Editing a minibinder against a Hyphomicrobiales HIT family protein

The surface covered by the binder on this HIT family protein from Hyphomicrobiales combined a helical face, neighbouring strands and several loops, with a mixture of aromatic, aliphatic and charged side chains. All structures were modelled, so every binding effect described here is a prediction and not a measurement.

Target sequence: MEIPPHFHVVETAGWLVNHRMNSALPGYLMIGSKTDTTDLSDLSVNALAEFGPLLARAQSALKQELNAQRVYIGRYGHTPGYPIHFHVIPIYDWVEELFWKDARYRLLANFAEGPGETATDGAELTLFVWREFCERAIPPPITGPSVSEAIQLLRDTMVFPAL

Starting 72-residue minibinder: MSKKYKKLRKENKKAKKKFKKLMKKVLKDFIKENPGASKKEIKKFKKILKKLYYSFVNALDLALLDLSMSNY

A model of the two together, with the target as the first chain:
């Protein structure tokens, strides 16, 4: 397992949930298959059965414990040979505020009329999150829990729900 | 990060630099070819070029973003 344990959030028979190692955005989760397969159809019945409840639980924890207003869920990448993994990205109001202040993302206001600039474009916001919290050496100031604090809050919620 | 990601990142950085240099040349040529242009007109043209630069940068970064999504 290549992911350092301090990034681990919860583990099931078929899946590992970890904080993304290359993201400064608190609560940016990865849900990765323990099986070294690249296609969903090659997962065991048990891994497939675990996935839906695990994904729903991750989304709920991000909303409840970290106050994410929405959660983006995606599988990406053209690079062959990587095991199955899903990105689970918490979208906070303070992140959207930074996004709307950034002139780089106000392209439609410059070329088009109408309401297009009144709604957040999910693809542009995903680019913003990666650029500012994954690629940038010094990320924007964080509002709320740090990455380490977010991991601990999520561990407490997702690993120990039944007391 | 993969070797492919690092290579694309480096190539994109070069392309961004070349495009920025081109935008500066376009502005310089605009001023030379329009000696009667006001400061306000020049500033307006600079703003258009800046928006074109951002659009180019975003297109390159989308390709890099997609490749980055293959990593943990």
């Amino acid at each position: 397992m290549e992911i350092p344990p301090h990034f681990h959030v919860v583990e099931t028979a078929g899946w590992l949930v970890n904080h993304r190692m290359n993201s400064a955005l608190p609560g940016y989760l990865m849900i990765g298959s323990k099986t070294d397969t690249t296609d969903l159809s090659d997962l065991s019945v048990n891994a497939l059965a675990e996935f839906g409840p695990l994904l729903a639980r991750a989304q709920s924890a991000l909303k409840q414990e970290l106050n994410a207003q929405r959660v983006y869920i995606g599988r990406y990448g053209h690079t062959p040979g990587y095991p199955i993994h899903f990105h689970v990205i918490p979208i906070y109001d303070w992140v959207e505020e930074l996004f709307w202040k950034d002139a780089r993302y106000r392209l439609l206001a410059n070329f088009a009329e109408g309401p297009g600039e009144t709604a957040t474009d999910g693809a542009e916001l995903t680019l913003f999150v990666w650029r500012e919290f994954c690629e940038r050496a010094i990320p924007p100031p964080i509002t709320g829990p740090s990455v380490s604090e977010a991991i601990q809050l999520l561990r407490d919620t997702m690993v120990f729900p039944a007391l | 990060m993969s070797k492919k990601y690092k290579k694309l990142r480096k190539e994109n950085k070069k392309a961004k630099k070349k495009f920025k240099k081109l935008m500066k040349k376009v502005l310089k040529d605009f001023i030379k070819e329009n000696p009667g242009a006001s400061k306000k007109e020049i500033k307006k043209f600079k703003k258009i070029l800046k928006k074109l630069y951002y659009s180019f940068v975003n297109a390159l970064d989308l390709a890099l973003l997609d490749l980055s999504m293959s990593n943990y």

The starting design had no reliable placement on the target. Each candidate was made from, and compared with, the best design so far, called the parent sequence.

L65M+S68E was expected to improve binding, and became the parent sequence. The binder now settled into a defined position, with M65 on its second helix lying against target T126, L127 and W130. Binder E68 formed a salt bridge with target R20 and hydrogen bonds to N22 and W130, despite the nearby negative charge of E135. Either edit could have driven the gain.

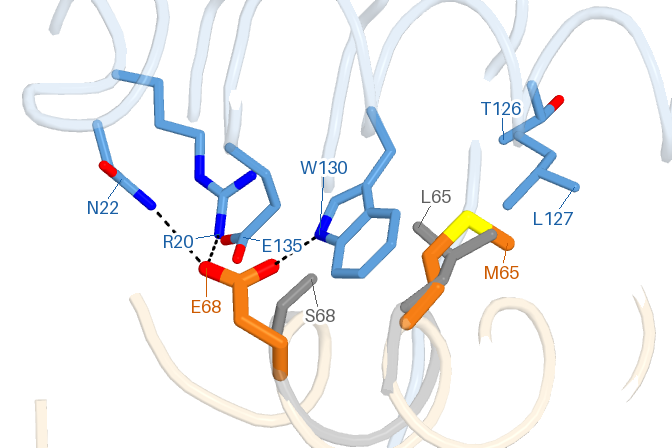
L65M+S68E beside target R20, N22, T126, L127, W130 and E135, with old side chains gray, new ones orange and target residues blue. The close-ups each come from a single predicted structure, whose polar contacts are dashed; the description keeps to bonds found in a majority of the models.

With E68K+Y72S, binding was expected to stay about level with the parent sequence, which was kept. Binder K68 gave up target R20 and N22 but paired with E135 and still rested on W130, suggesting that either charge could find a partner here. At the binder's tip, S72 traded packing against target M1 and H85 for a hydrogen bond to R20.

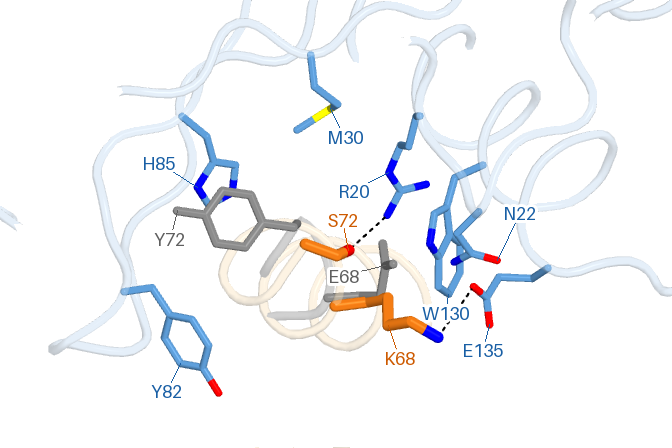
E68K+Y72S near target R20, N22, H85, W130 and E135.

For Y54W+E68I, predicted affinity fell below that of the parent sequence. Binder W54 added contact with target L107, while I68 stayed against W130 without the glutamate's salt bridge or hydrogen bonds. Losing those polar links was a plausible cause, though neither edit was tested alone.

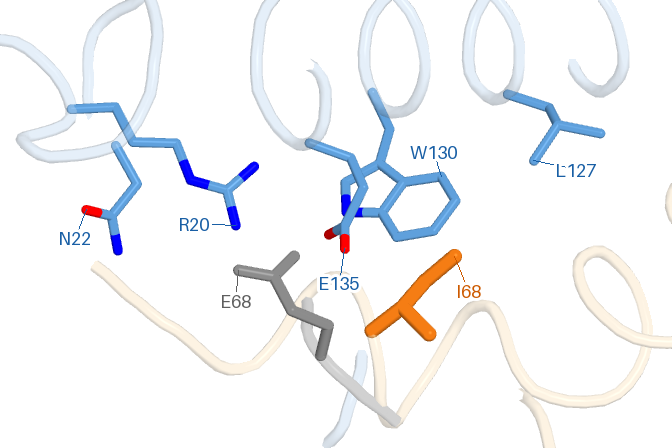
E68I near target R20, N22, W130 and E135.

Carrying Y54R, the binder was predicted to bind much like the parent sequence, and the edit was not adopted. The tyrosine had leaned on target R104, whereas the arginine only grazed A103, so that aromatic contact probably contributed little.

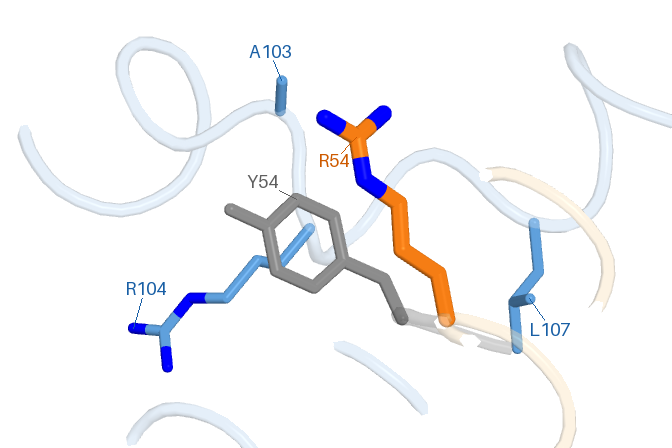
Y54R beside target A103, R104 and L107.

N58Q+D61Y appeared to impair modelled binding. Binder Q58 kept the hydrogen bond to the backbone of target R104 but lost the one to R131, and Y61 lay against W130 and R131 without the aspartate's salt bridge. Both edits removed a polar partner of target R131, which may explain the decline.

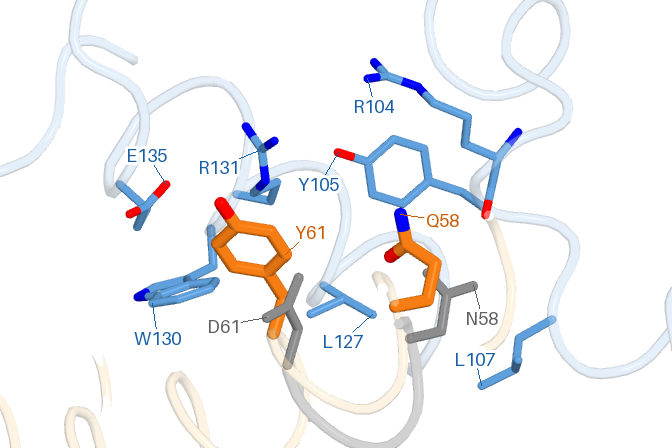
N58Q+D61Y among target R104, Y105, L127, W130 and R131.

M65W+M69W was expected to weaken binding greatly, and the candidate could no longer be placed with confidence. In the parent sequence, M65 had fitted against target T126, L127 and W130, and M69 against Y76, H87 and W130. Two rigid indole rings were probably too bulky for the space the flexible methionines had filled.

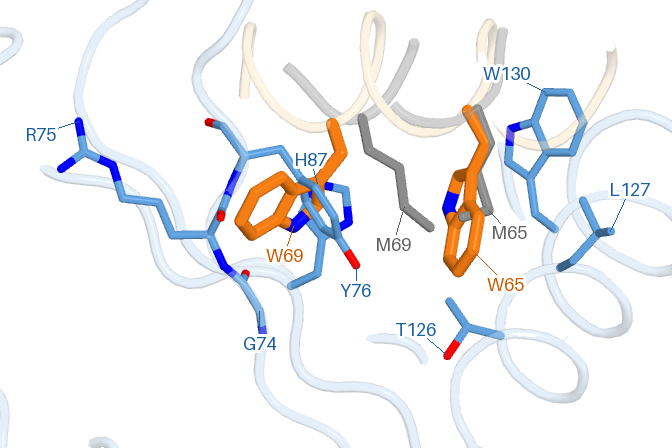
M65W+M69W laid onto the earlier design's pose, near target Y76, H87, T126, L127 and W130.

With L62F+L64V, binding was expected to increase, and both edits entered the parent sequence. Binder F62 reached target A123 as well as L127, while V64 preserved the contact with W130. Binder Y5 also gained a hydrogen bond to target T79. Broader nonpolar coverage by the phenyl ring may have helped, but the edits were not separated.

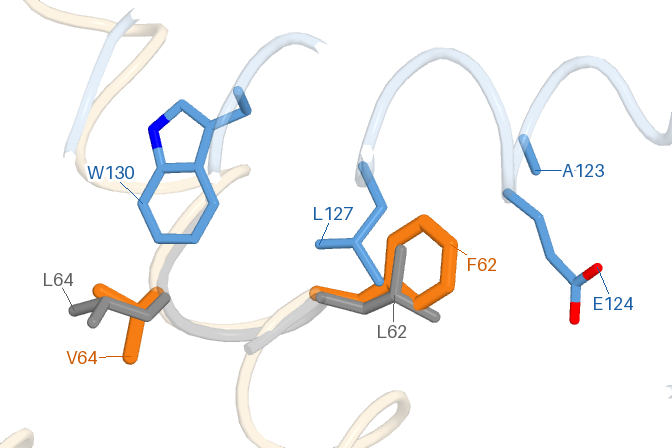
L62F+L64V beside target A123, E124, L127 and W130.

For N71E, predicted affinity was lower than that of the parent sequence. In the binder's terminal loop, E71 still touched target Y82 but lost the hydrogen bond to it and the backbone bond to H85. Binder E68 also lost its bond to target N22. New contacts elsewhere apparently did not compensate.

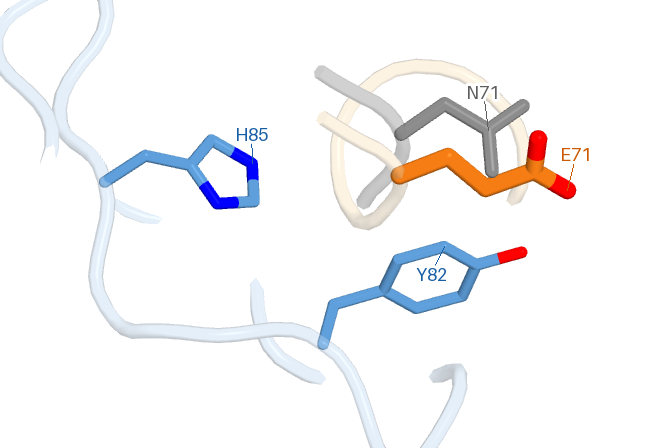
N71E beside target Y82 and H85.

Carrying M65L+M69I, the binder was predicted to bind far worse than the parent sequence and had no dependable bound position. Both methionines had flanked target W130, and shorter, branched replacements may have been unable to follow that surface. Hydrophobicity alone did not seem sufficient.

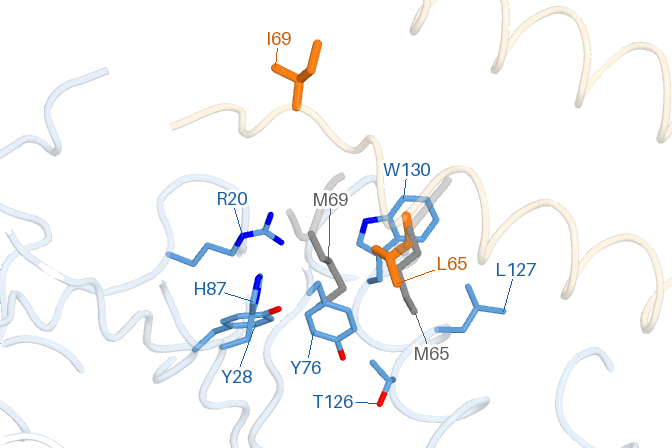
M65L+M69I laid onto the earlier design's pose, near target Y76, H87, T126, L127 and W130.

K51A appeared to improve modelled binding greatly and was carried forward. The lysine had touched target L107 and N110, and the alanine sat against N110 and F111. Earlier in the same binder helix, I48 now met target F111 and K44 formed a salt bridge with target E113. Removing a long, charged side chain probably let this stretch lie closer to the target.

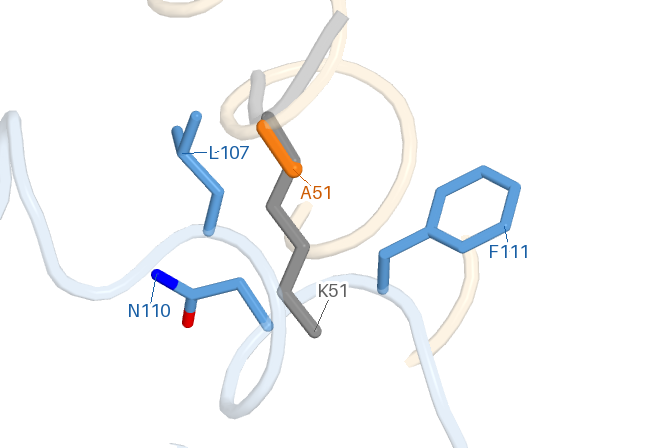
K51A beside target L107, N110 and F111.

M69I+S70E was expected to weaken binding sharply. Binder I69 retained packing with target Y76 and H87 but lost W130 and the backbone bond to H87. Binder E70 still bonded to the backbone of target H78 and T79, yet lost its own backbone bond to H85. The pair seemed to loosen the end of the helix from the target's strands.

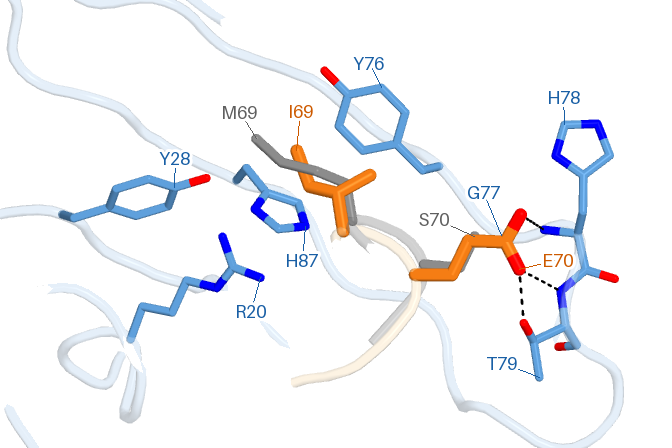
M69I+S70E among target Y76, H78, T79 and H87.

With S70T+Y72G, binding was expected to decrease relative to the parent sequence. Binder T70 touched target G77, H78 and T79, but lost the serine's bonds to that loop's backbone. Binder G72 replaced packing against target M1, P83 and H85 with backbone bonds to R20 and H85, and binder E68 lost its salt bridge. Any of these changes could have contributed.

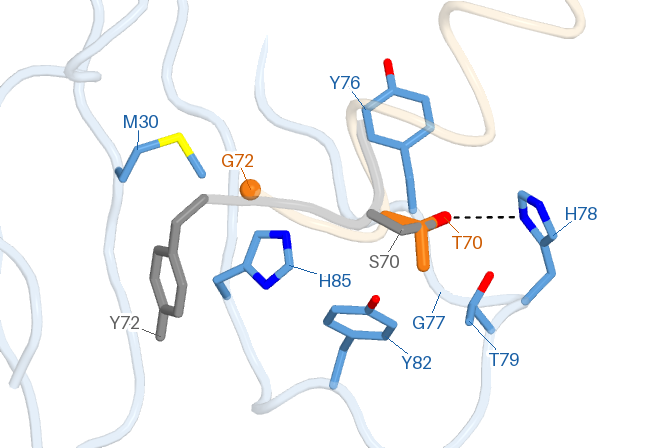
S70T+Y72G near target G77, H78, T79 and H85.

For N58F+F62V, predicted affinity dropped far below that of the parent sequence. Binder F58 could not make the asparagine's hydrogen bonds to target R104 and R131, and the smaller V62 no longer reached A123 or E124. Both touched only target L127, so lost polar bonds and lost packing were both plausible causes.

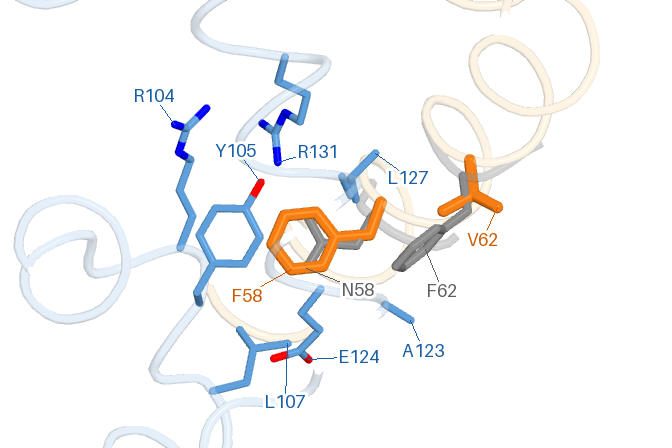
N58F+F62V among target R104, A123, E124, L127 and R131.

Carrying N71H, the binder was predicted to bind about as well as the parent sequence, which stayed unchanged. Like glutamate earlier, histidine lost the backbone bond to target H85, but it kept the hydrogen bond to Y82. That bond, or the absence of a negative charge, may account for the difference.

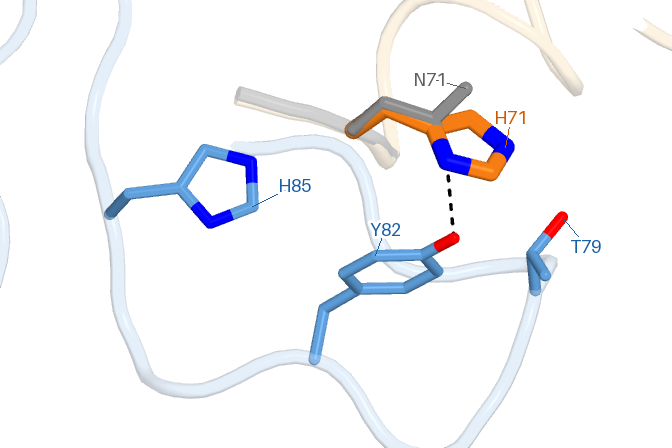
N71H beside target T79, Y82 and H85.

I48L+E68S appeared to impair computed binding. Binder L48 maintained the contact with target F111. Binder S68 hydrogen-bonded to target W130 and, through the backbone, to R20, but lacked the salt bridge, the N22 bond and the packing against W130. This made the shortened side chain the likelier cause, without isolating it.

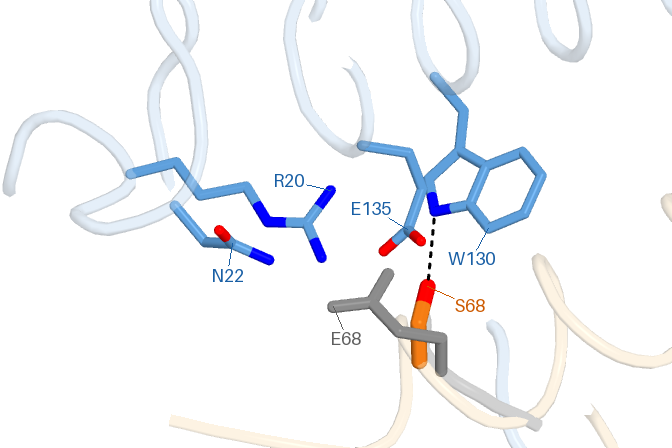
E68S near target R20, N22, W130 and E135.

Y54L+D61N was expected to weaken binding greatly. Binder L54 left target A103 and R104 and only brushed L107, while N61 touched L127 instead of pairing with R131. Since Y54R had been tolerated, the loss of the negative charge at binder position 61 was the more likely explanation.

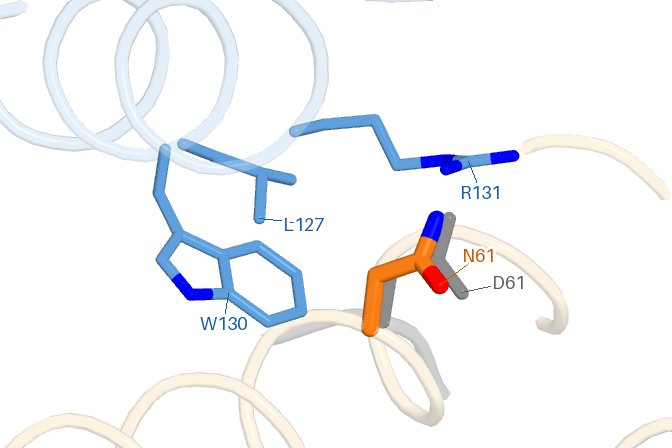
D61N beside target L127, W130 and R131.

The best design overall was the K51A candidate, which carried K51A+L62F+L64V+M65 and E68 from the first candidate's L65M+S68E. It was predicted to bind far better than the starting design, with a confidently modelled interface.

Final sequence: MSKKYKKLRKENKKAKKKFKKLMKKVLKDFIKENPGASKKEIKKFKKILKALYYSFVNALDFAVMDLEMSNY

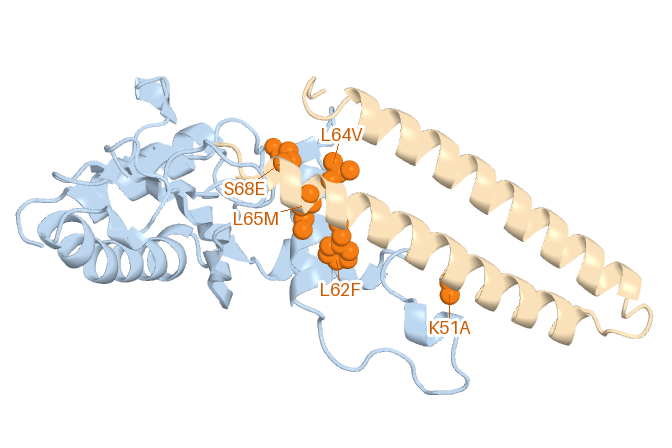
The whole final complex, with the target pale blue, the binder pale orange and side chains that differ from the start as orange spheres.

The predictions favored a binder helix with flexible, unbranched methionines at positions 65 and 69 around target W130, supported by F62 and V64. They also favored a small side chain at binder position 51, the only large gain traced to a single edit, with I48 and K44 meeting target F111 and E113. The preferred polar contacts were binder N58 and an acidic D61 facing target R131, a long, charged residue at 68 near target R20 or E135, serine at 70, and asparagine or histidine at 71 bonding to target Y82. Binder positions 54 and 72 seemed to allow some variation. The predictions argued against lysine at 51 and glutamate at 71 and, on the less direct evidence of paired edits, against bulky or branched replacements for the methionines, uncharged residues at 68, and removing the polar partners of target R131.